Mutating a nanobody against a Catenuloplanes DUF4873 protein

The target was a DUF4873 domain-containing protein from Catenuloplanes, or possibly one domain of it: MGTYIGNATLFAADGTAQTVKHTSIRTRRDTDTGVVTWTGTVDLSDGEIADLLLPSGEGTLRLPDGAEAAVRFTPGGAFTGTAVSA

The starting binder was a nanobody: QLQLVETGGGLVKPGGSLRLSCVVSGFSISTAYMAWVRQAPGKELEWVSSITGDNGDTYYEDSVKGRFTISTDNAKNTLYLQMSSLKPEDTAVYYCARTSTDSEGEIDEHWGQGTQVTVSS

This is the structural model for those sequences.
């Protein structure tokens, strides 16, 4: 289980990007499957998220070191996602 | 061995200034993602500021923007946080942090032991 607190970039499916100045992420590895999940929040308004990710609320969250997860947002800037393996 | 050691905390009156230092060994900060994170008593960890080693871009949490400055001295492998116009709500333990990520996407953030900053009259 790991944590991240810092900045990131949120990408829409068409490659459009939005800077996230503050995200808080917890990671958890499922011991049966090895799948790593990300959960957390971003400091974007619901409107900013909706404008970027219409209509699905799904995108890609990339950290400065290149790590990524496919994420889905709920109200309040909260998300869940699955890390994208390299 | 990877080590991060914070110093420079203390007691200061509102409006005062402090400079925090984080001496790093085991890796070069010039290529790392480095951050300051704080925790006030009974509160969750809060990101304060970060600096990317590749181009030196800096980022600040809104409540500290204009008052705090993050910087590095690559020759000394040291990260700094210059804090000015300190307020009681800045009271916290301040941690220096470096982020790394494994190939499966699990995140690991390394932390120092922290340095206490107390802003009080």
């Amino acid at each position: 289980m790991g944590t991240y607190i810092g900045n990131a970039t949120l990408f829409a499916a068409d490659g459009t990007a939005q800077t996230v100045k503050h995200t808080s992420i917890r990671t958890r590895r499922d011991t049966d499957t090895g799948v790593v999940t990300w959960t957390g929040t971003v400091d974007l308004s619901d409107g900013e998220i909706a404008d970027l990710l219409l209509p699905s609320g799904e995108g890609t969250l990339r950290l400065p070191d290149g790590a990524e997860a496919a994420v889905r947002f709920t109200p309040g800037g909260a998300f869940t996602g699955t890390a994208v393996s390299a | 061995q990877l080590q991060l050691v914070e110093t420079g905390g203390g007691l200061v009156k509102p409006g005062g200034s402090l400079r925090l230092s984080c001496v790093v060994s085991g890796f070069s900060i010039s290529t790392a993602y480095m951050a300051w994170v704080r925790q006030a008593p009974g509160k969750e960890l809060e990101w304060v500021s970060s600096i990317t080693g590749d181009n030196g871009d800096t980022y600040y949490e809104d409540s500290v923007k204009g008052r705090f400055t993050i910087s590095t001295d690559n020759a000394k492998n040291t990260l700094y946080l210059q804090m000015s116009s300190l307020k009681p709500e800045d009271t916290a333990v301040y941690y220096c942090a470096r982020t790394s990520t494994d190939s499966e996407g699990e995140i690991d953030e390394h932390w120092g032991q922290g340095t206490q900053v107390t802003v009080s009259s």

The site comprised target strands carrying Gly2 to Gly6, Thr27 to Arg29, Val36 and Trp38, along with loop residues such as Met1, Lys21 and Pro64. Numbering ran sequentially along each chain, following no antibody scheme. Every structure and every effect on binding was computed, not measured.

Each mutant was compared with its parent, the best design up to that point. The starting nanobody could not be placed reliably on the target, so its residues had no assignable contacts.

We began with Ser103Trp + Glu109Trp, which put large aromatic rings at two polar positions in the binder's CDR3 loop. The pair was predicted to destabilize the complex, and the binding mode remained uncertain.

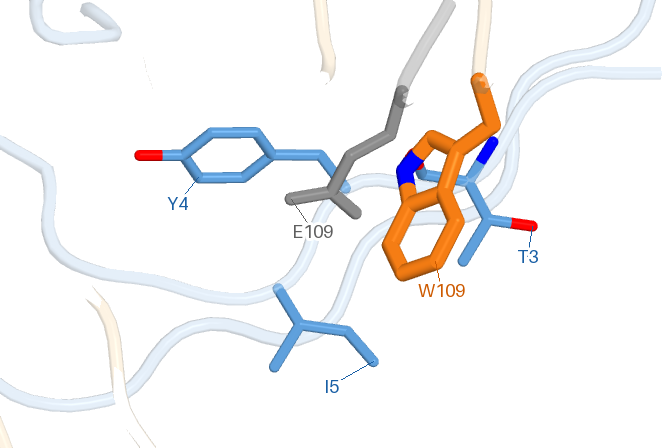
Glu109Trp is shown near target Thr3, Tyr4 and Ile5, with the old side chain gray, the new one orange and target residues blue. Only one of the repeated predictions is pictured each time, with dashes for its possible hydrogen bonds; the text counts only contacts that most of the models share.

Glu104Trp + Ile107Tyr exchanged an acid and a branched hydrophobic residue in CDR3 for aromatics. The prediction was again a less stable complex, with no dependable pose to explain why.

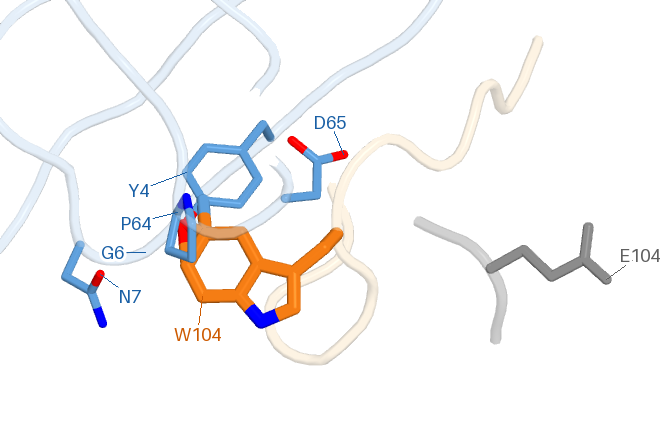
Glu104Trp is shown with target Tyr4, Asn7, Pro64 and Asp65, the parent overlaid on the mutant's pose.

Asp102Ser removed a negative charge from CDR3 while keeping a small polar side chain. Predicted stability was essentially unchanged. No clear pose emerged, and the parent was retained.

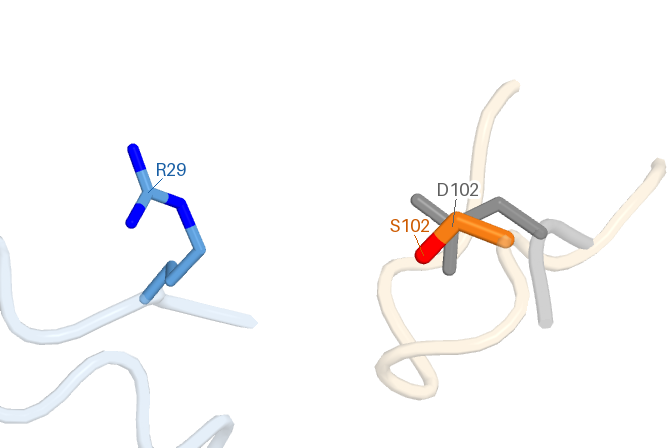
Asp102Ser is shown beside target Arg29.

Glu106Arg reversed a charge farther along the loop. It was predicted neither to stabilize nor to destabilize the complex appreciably. The placement stayed unresolved, and the mutation was set aside.

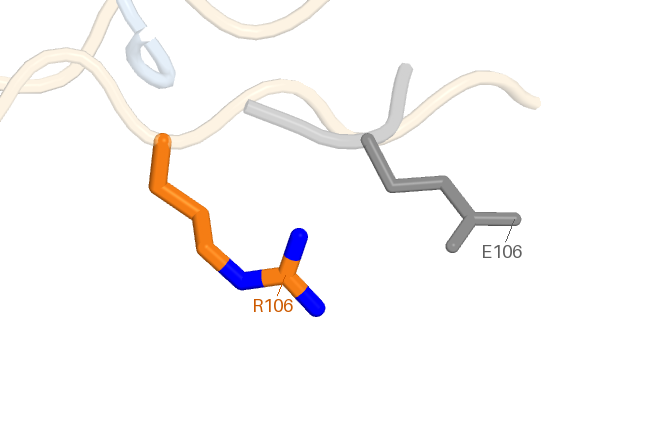
Glu106Arg is shown with the parent overlaid on the mutant's pose and no target residue near enough to draw.

Glu104Arg + Ile107Pro combined a CDR3 charge reversal with a proline, which restricts the backbone. Together they were expected to destabilize the complex. Neither could be blamed individually, and there was no trustworthy structure to consult.

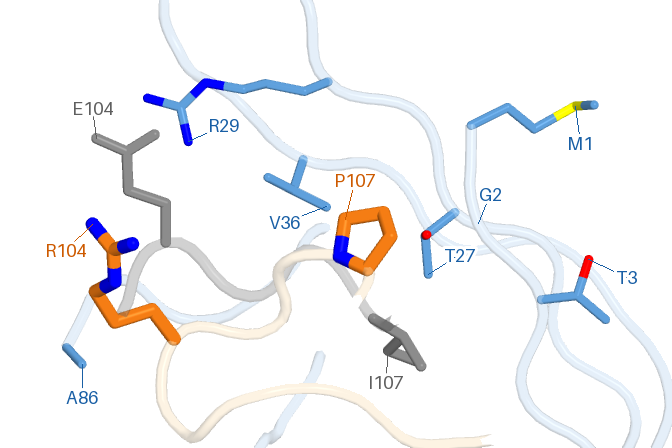
Glu104Arg + Ile107Pro is shown with target Met1, Gly2, Thr27, Arg29 and Val36.

Asp102Tyr returned to binder position 102, this time with a bulky ring. A destabilized complex was predicted, still without a settled pose. Since serine had been tolerated, size may have mattered more than the lost charge.

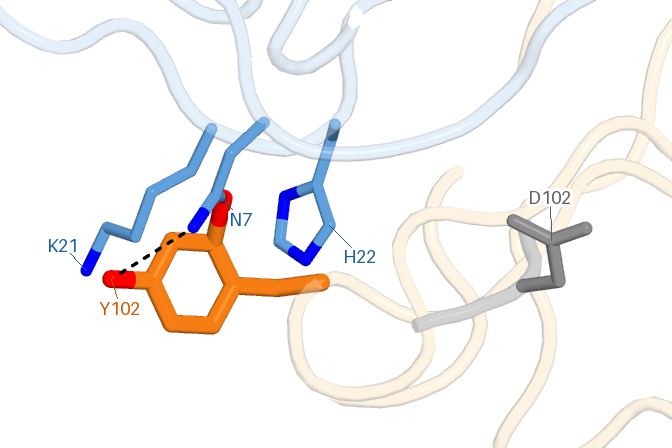
Asp102Tyr is shown with target Asn7, Lys21 and His22, the parent overlaid on the mutant's pose.

Thr99Trp + Thr101Asp replaced two threonines early in CDR3 with an indole and an acid. This mutant was computed to destabilize the complex and offered no reliable contacts to interpret.

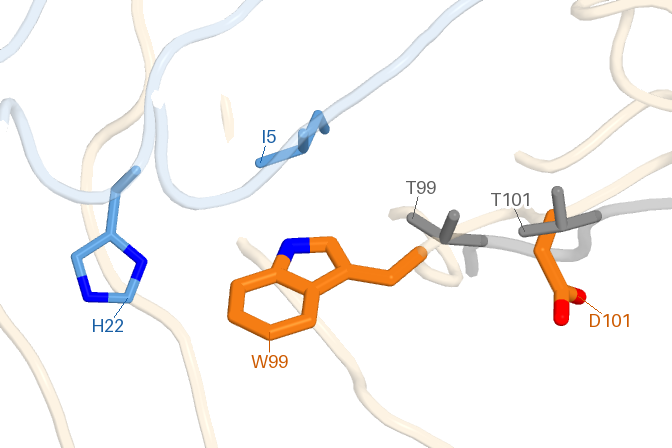
Thr99Trp + Thr101Asp is shown with target Ile5 and His22, the parent overlaid on the mutant's pose.

Tyr33Lys, in CDR1, traded an aromatic ring for a flexible, positively charged chain. The predicted effect was destabilizing, for reasons the uncertain pose left open. The starting nanobody was therefore still the parent.

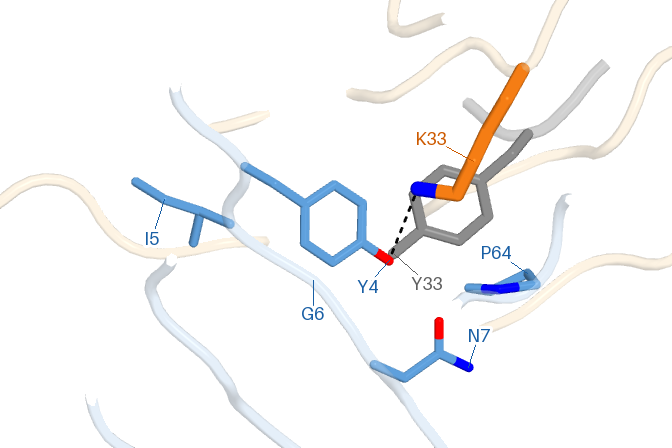
Tyr33Lys is shown with target Tyr4 to Asn7 and Pro64.

Glu104Asp + Glu106Tyr shortened one CDR3 acid and made another aromatic, neither glutamate having had a defined partner. The pair was predicted to stabilize the complex, and this mutant became the parent. Now there was a credible pose. Binder Asp104 formed a salt bridge with target Arg29. Binder Tyr106 hydrogen-bonded to the backbone of target Met1 and Gly2, and lay against those residues, Thr27, Arg28, Arg29 and Val36. Tyrosine plausibly suited this patch because its ring could cover valine and the aliphatic parts of arginines while its hydroxyl reached the backbone. The mutations arrived together, however, so the credit could not be divided.

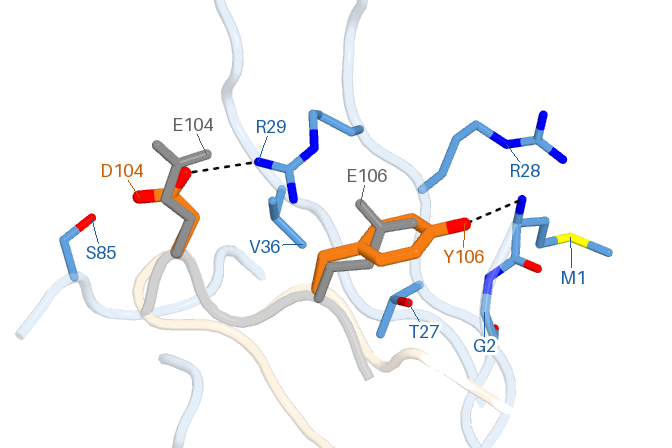
Glu104Asp + Glu106Tyr is shown with target Met1, Gly2, Thr27 to Arg29 and Val36.

Thr52Asn altered a CDR2 residue that only grazed target Pro64. On this parent it was predicted to destabilize the complex, and it was not kept. The pose became uncertain again, which so marginal a contact did not explain.

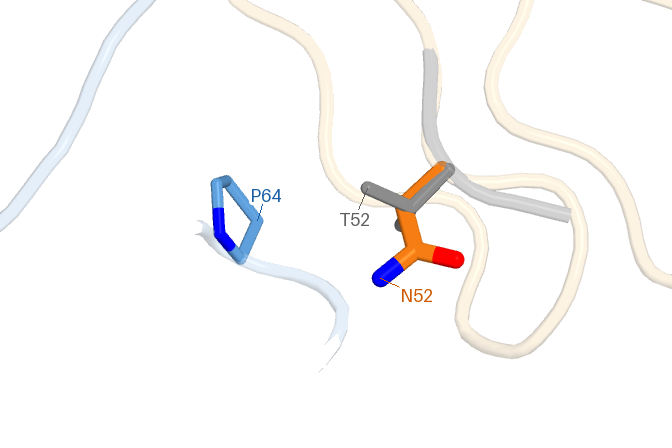
Thr52Asn is shown near target Pro64, the mutant overlaid on the parent's pose.

Glu109Asp shortened a CDR3 acid that had been in faint contact with target Thr3. The modelled complex was stabilized, and the mutation was carried forward. Asp109 rested against Thr3 and hydrogen-bonded to its backbone, while the binder's framework Trp47 gained contact with target Lys21. With the charge unchanged, the likely advantage was geometric: a shorter, less flexible side chain that fitted closely against the strand.

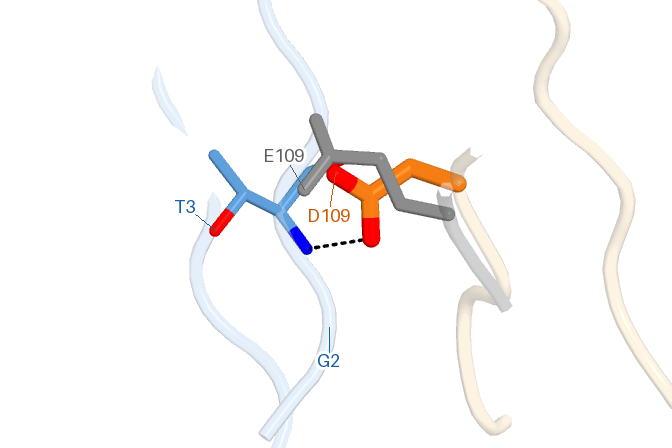
Glu109Asp is shown with target Gly2 and Thr3.

Thr99Phe enlarged a CDR3 residue that sat against target Tyr4. It was predicted to stabilize the complex and joined the parent. Phe99 kept the Tyr4 contact and extended to target Thr3 and Ile5, probably burying more of that strand. Tryptophan here had fared poorly, but alongside Thr101Asp and on a parent with no defined pose, so the two rings were never compared directly.

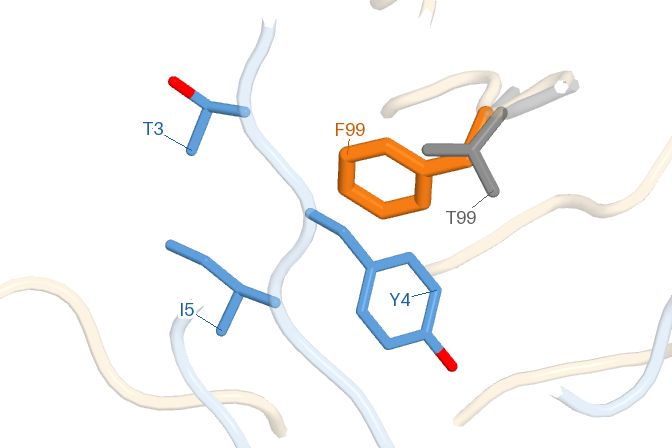
Thr99Phe is shown with target Thr3, Tyr4 and Ile5.

Thr52Asn was then made on the parent carrying Asp109 and Phe99, where the threonine still just brushed target Pro64. This time the prediction was a stabilized complex, and the mutant became the parent. Asn52 itself hardly touched Pro64, and the differences lay elsewhere. Binder Tyr59 gained contact with target Pro64, binder Asp62 with target Lys21, and binder Ile107 with target Trp38, while binder Tyr33 lost its hydrogen bond and packing with target Tyr4. The effect seemed indirect, perhaps a small resettling of the interface that paid off only with one or both intervening mutations.

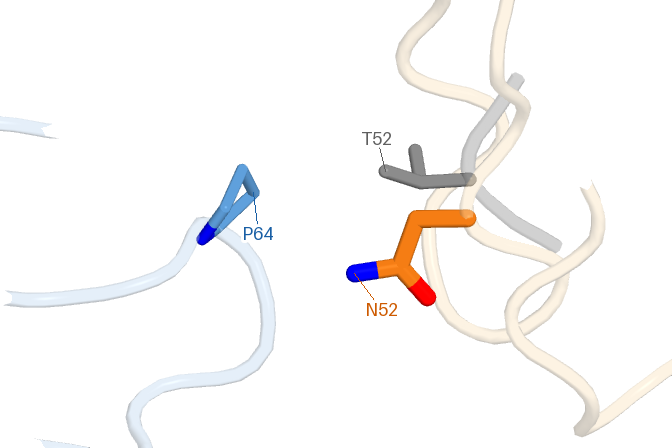
Thr52Asn is shown beside target Pro64.

Tyr59Phe removed the hydroxyl from a CDR2 ring lying against target Asn7 and Pro64. Computed stability stayed about level, so the parent kept its tyrosine. Phenylalanine made the same contacts, suggesting that the hydroxyl contributed little.

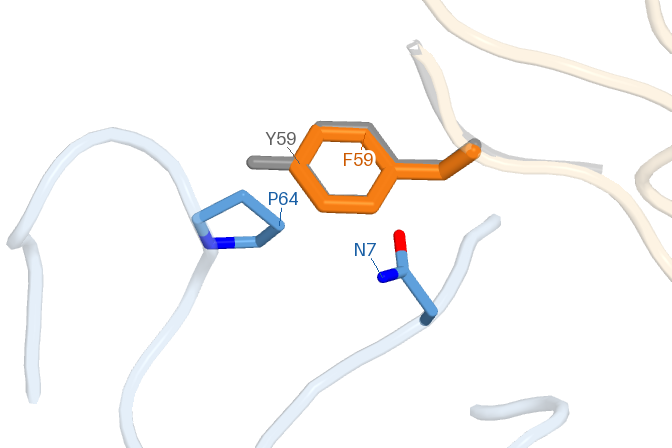
Tyr59Phe is shown with target Asn7 and Pro64.

Asp104Pro replaced a CDR3 acid that formed a salt bridge with target Arg29. It was predicted to destabilize the complex severely and was discarded. The nanobody could no longer be placed with confidence. Proline both removed the charge and constrained the backbone, and either change could have unseated the loop.

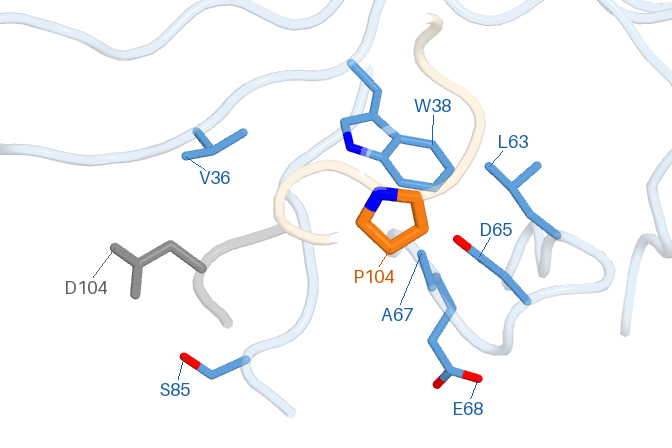
Asp104Pro is shown with target Val36, Trp38, Leu63 and Asp65, the mutant overlaid on the parent's pose.

Tyr106Gln + Ile107Gln put flexible amides at neighboring CDR3 positions. Tyr106 had covered target Met1, Gly2, Thr27 to Arg29 and Val36, while Ile107 had nestled against target Tyr4, Thr27 and Trp38. A large destabilization was predicted, and the parent stood. Gln106 hydrogen-bonded to target Thr27 and to the backbone of Thr27 and Arg29, but lost Met1 and Gly2 and packed only against Thr27 and Val36. Gln107 kept the backbone hydrogen bond to Thr27 and touched target Gly2 to Tyr4, but lost Trp38. Binder Tyr59 also parted from target Pro64. The new hydrogen bonds apparently could not replace the lost nonpolar packing, though neither mutation was tested alone.

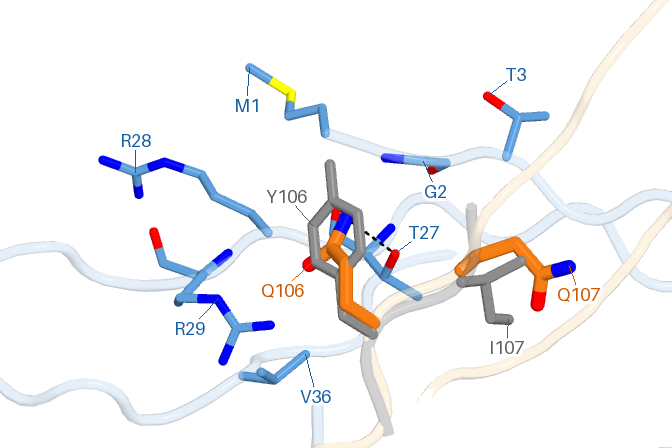
Tyr106Gln + Ile107Gln is shown with target Met1 to Thr3, Thr27 to Arg29 and Val36.

The best design overall carried Thr52Asn + Thr99Phe + Glu104Asp + Glu106Tyr + Glu109Asp. It had a confidently modelled interface and was predicted to form a far more stable complex than the starting nanobody.

Its sequence was: QLQLVETGGGLVKPGGSLRLSCVVSGFSISTAYMAWVRQAPGKELEWVSSINGDNGDTYYEDSVKGRFTISTDNAKNTLYLQMSSLKPEDTAVYYCARFSTDSDGYIDDHWGQGTQVTVSS

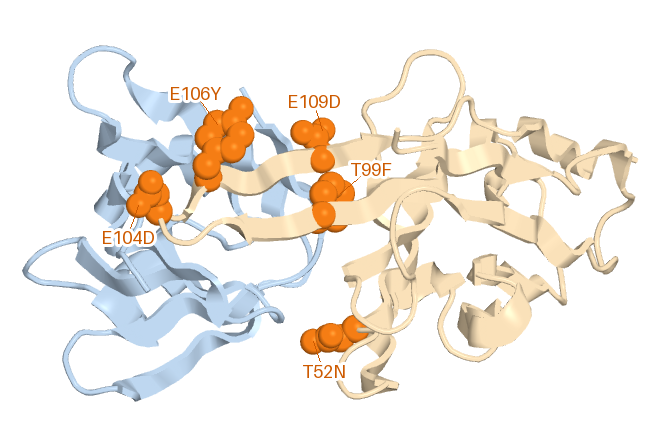
The whole final complex is shown with the target pale blue, the binder pale orange and the mutated side chains as orange spheres.

So what did this target want from a binder? The predictions favored an interface centered on CDR3. That meant a tyrosine at binder position 106, spanning target Met1, Gly2, Thr27 to Arg29 and Val36, and a hydrophobic residue at 107 against target Tyr4 and Trp38. It meant short acids at 104 and 109, the former joining binder Asp102 at target Arg29 and the latter meeting the backbone of target Thr3. It also meant a phenyl ring at 99 over target Thr3 and Tyr4.

Around that loop, binder Leu45, Trp47 and Trp111 covered target Ile5, binder Asp62 paired with target Lys21, and binder Tyr33 and Tyr59 lay against target Pro64. Phenylalanine served about as well at 59, whereas asparagine at 52 was favored only in the later background. The predictions argued against proline at 104, against glutamines at 106 and 107 together, and against adding aromatic bulk indiscriminately to CDR3. They favored side chains whose length and shape matched the surface in front of them.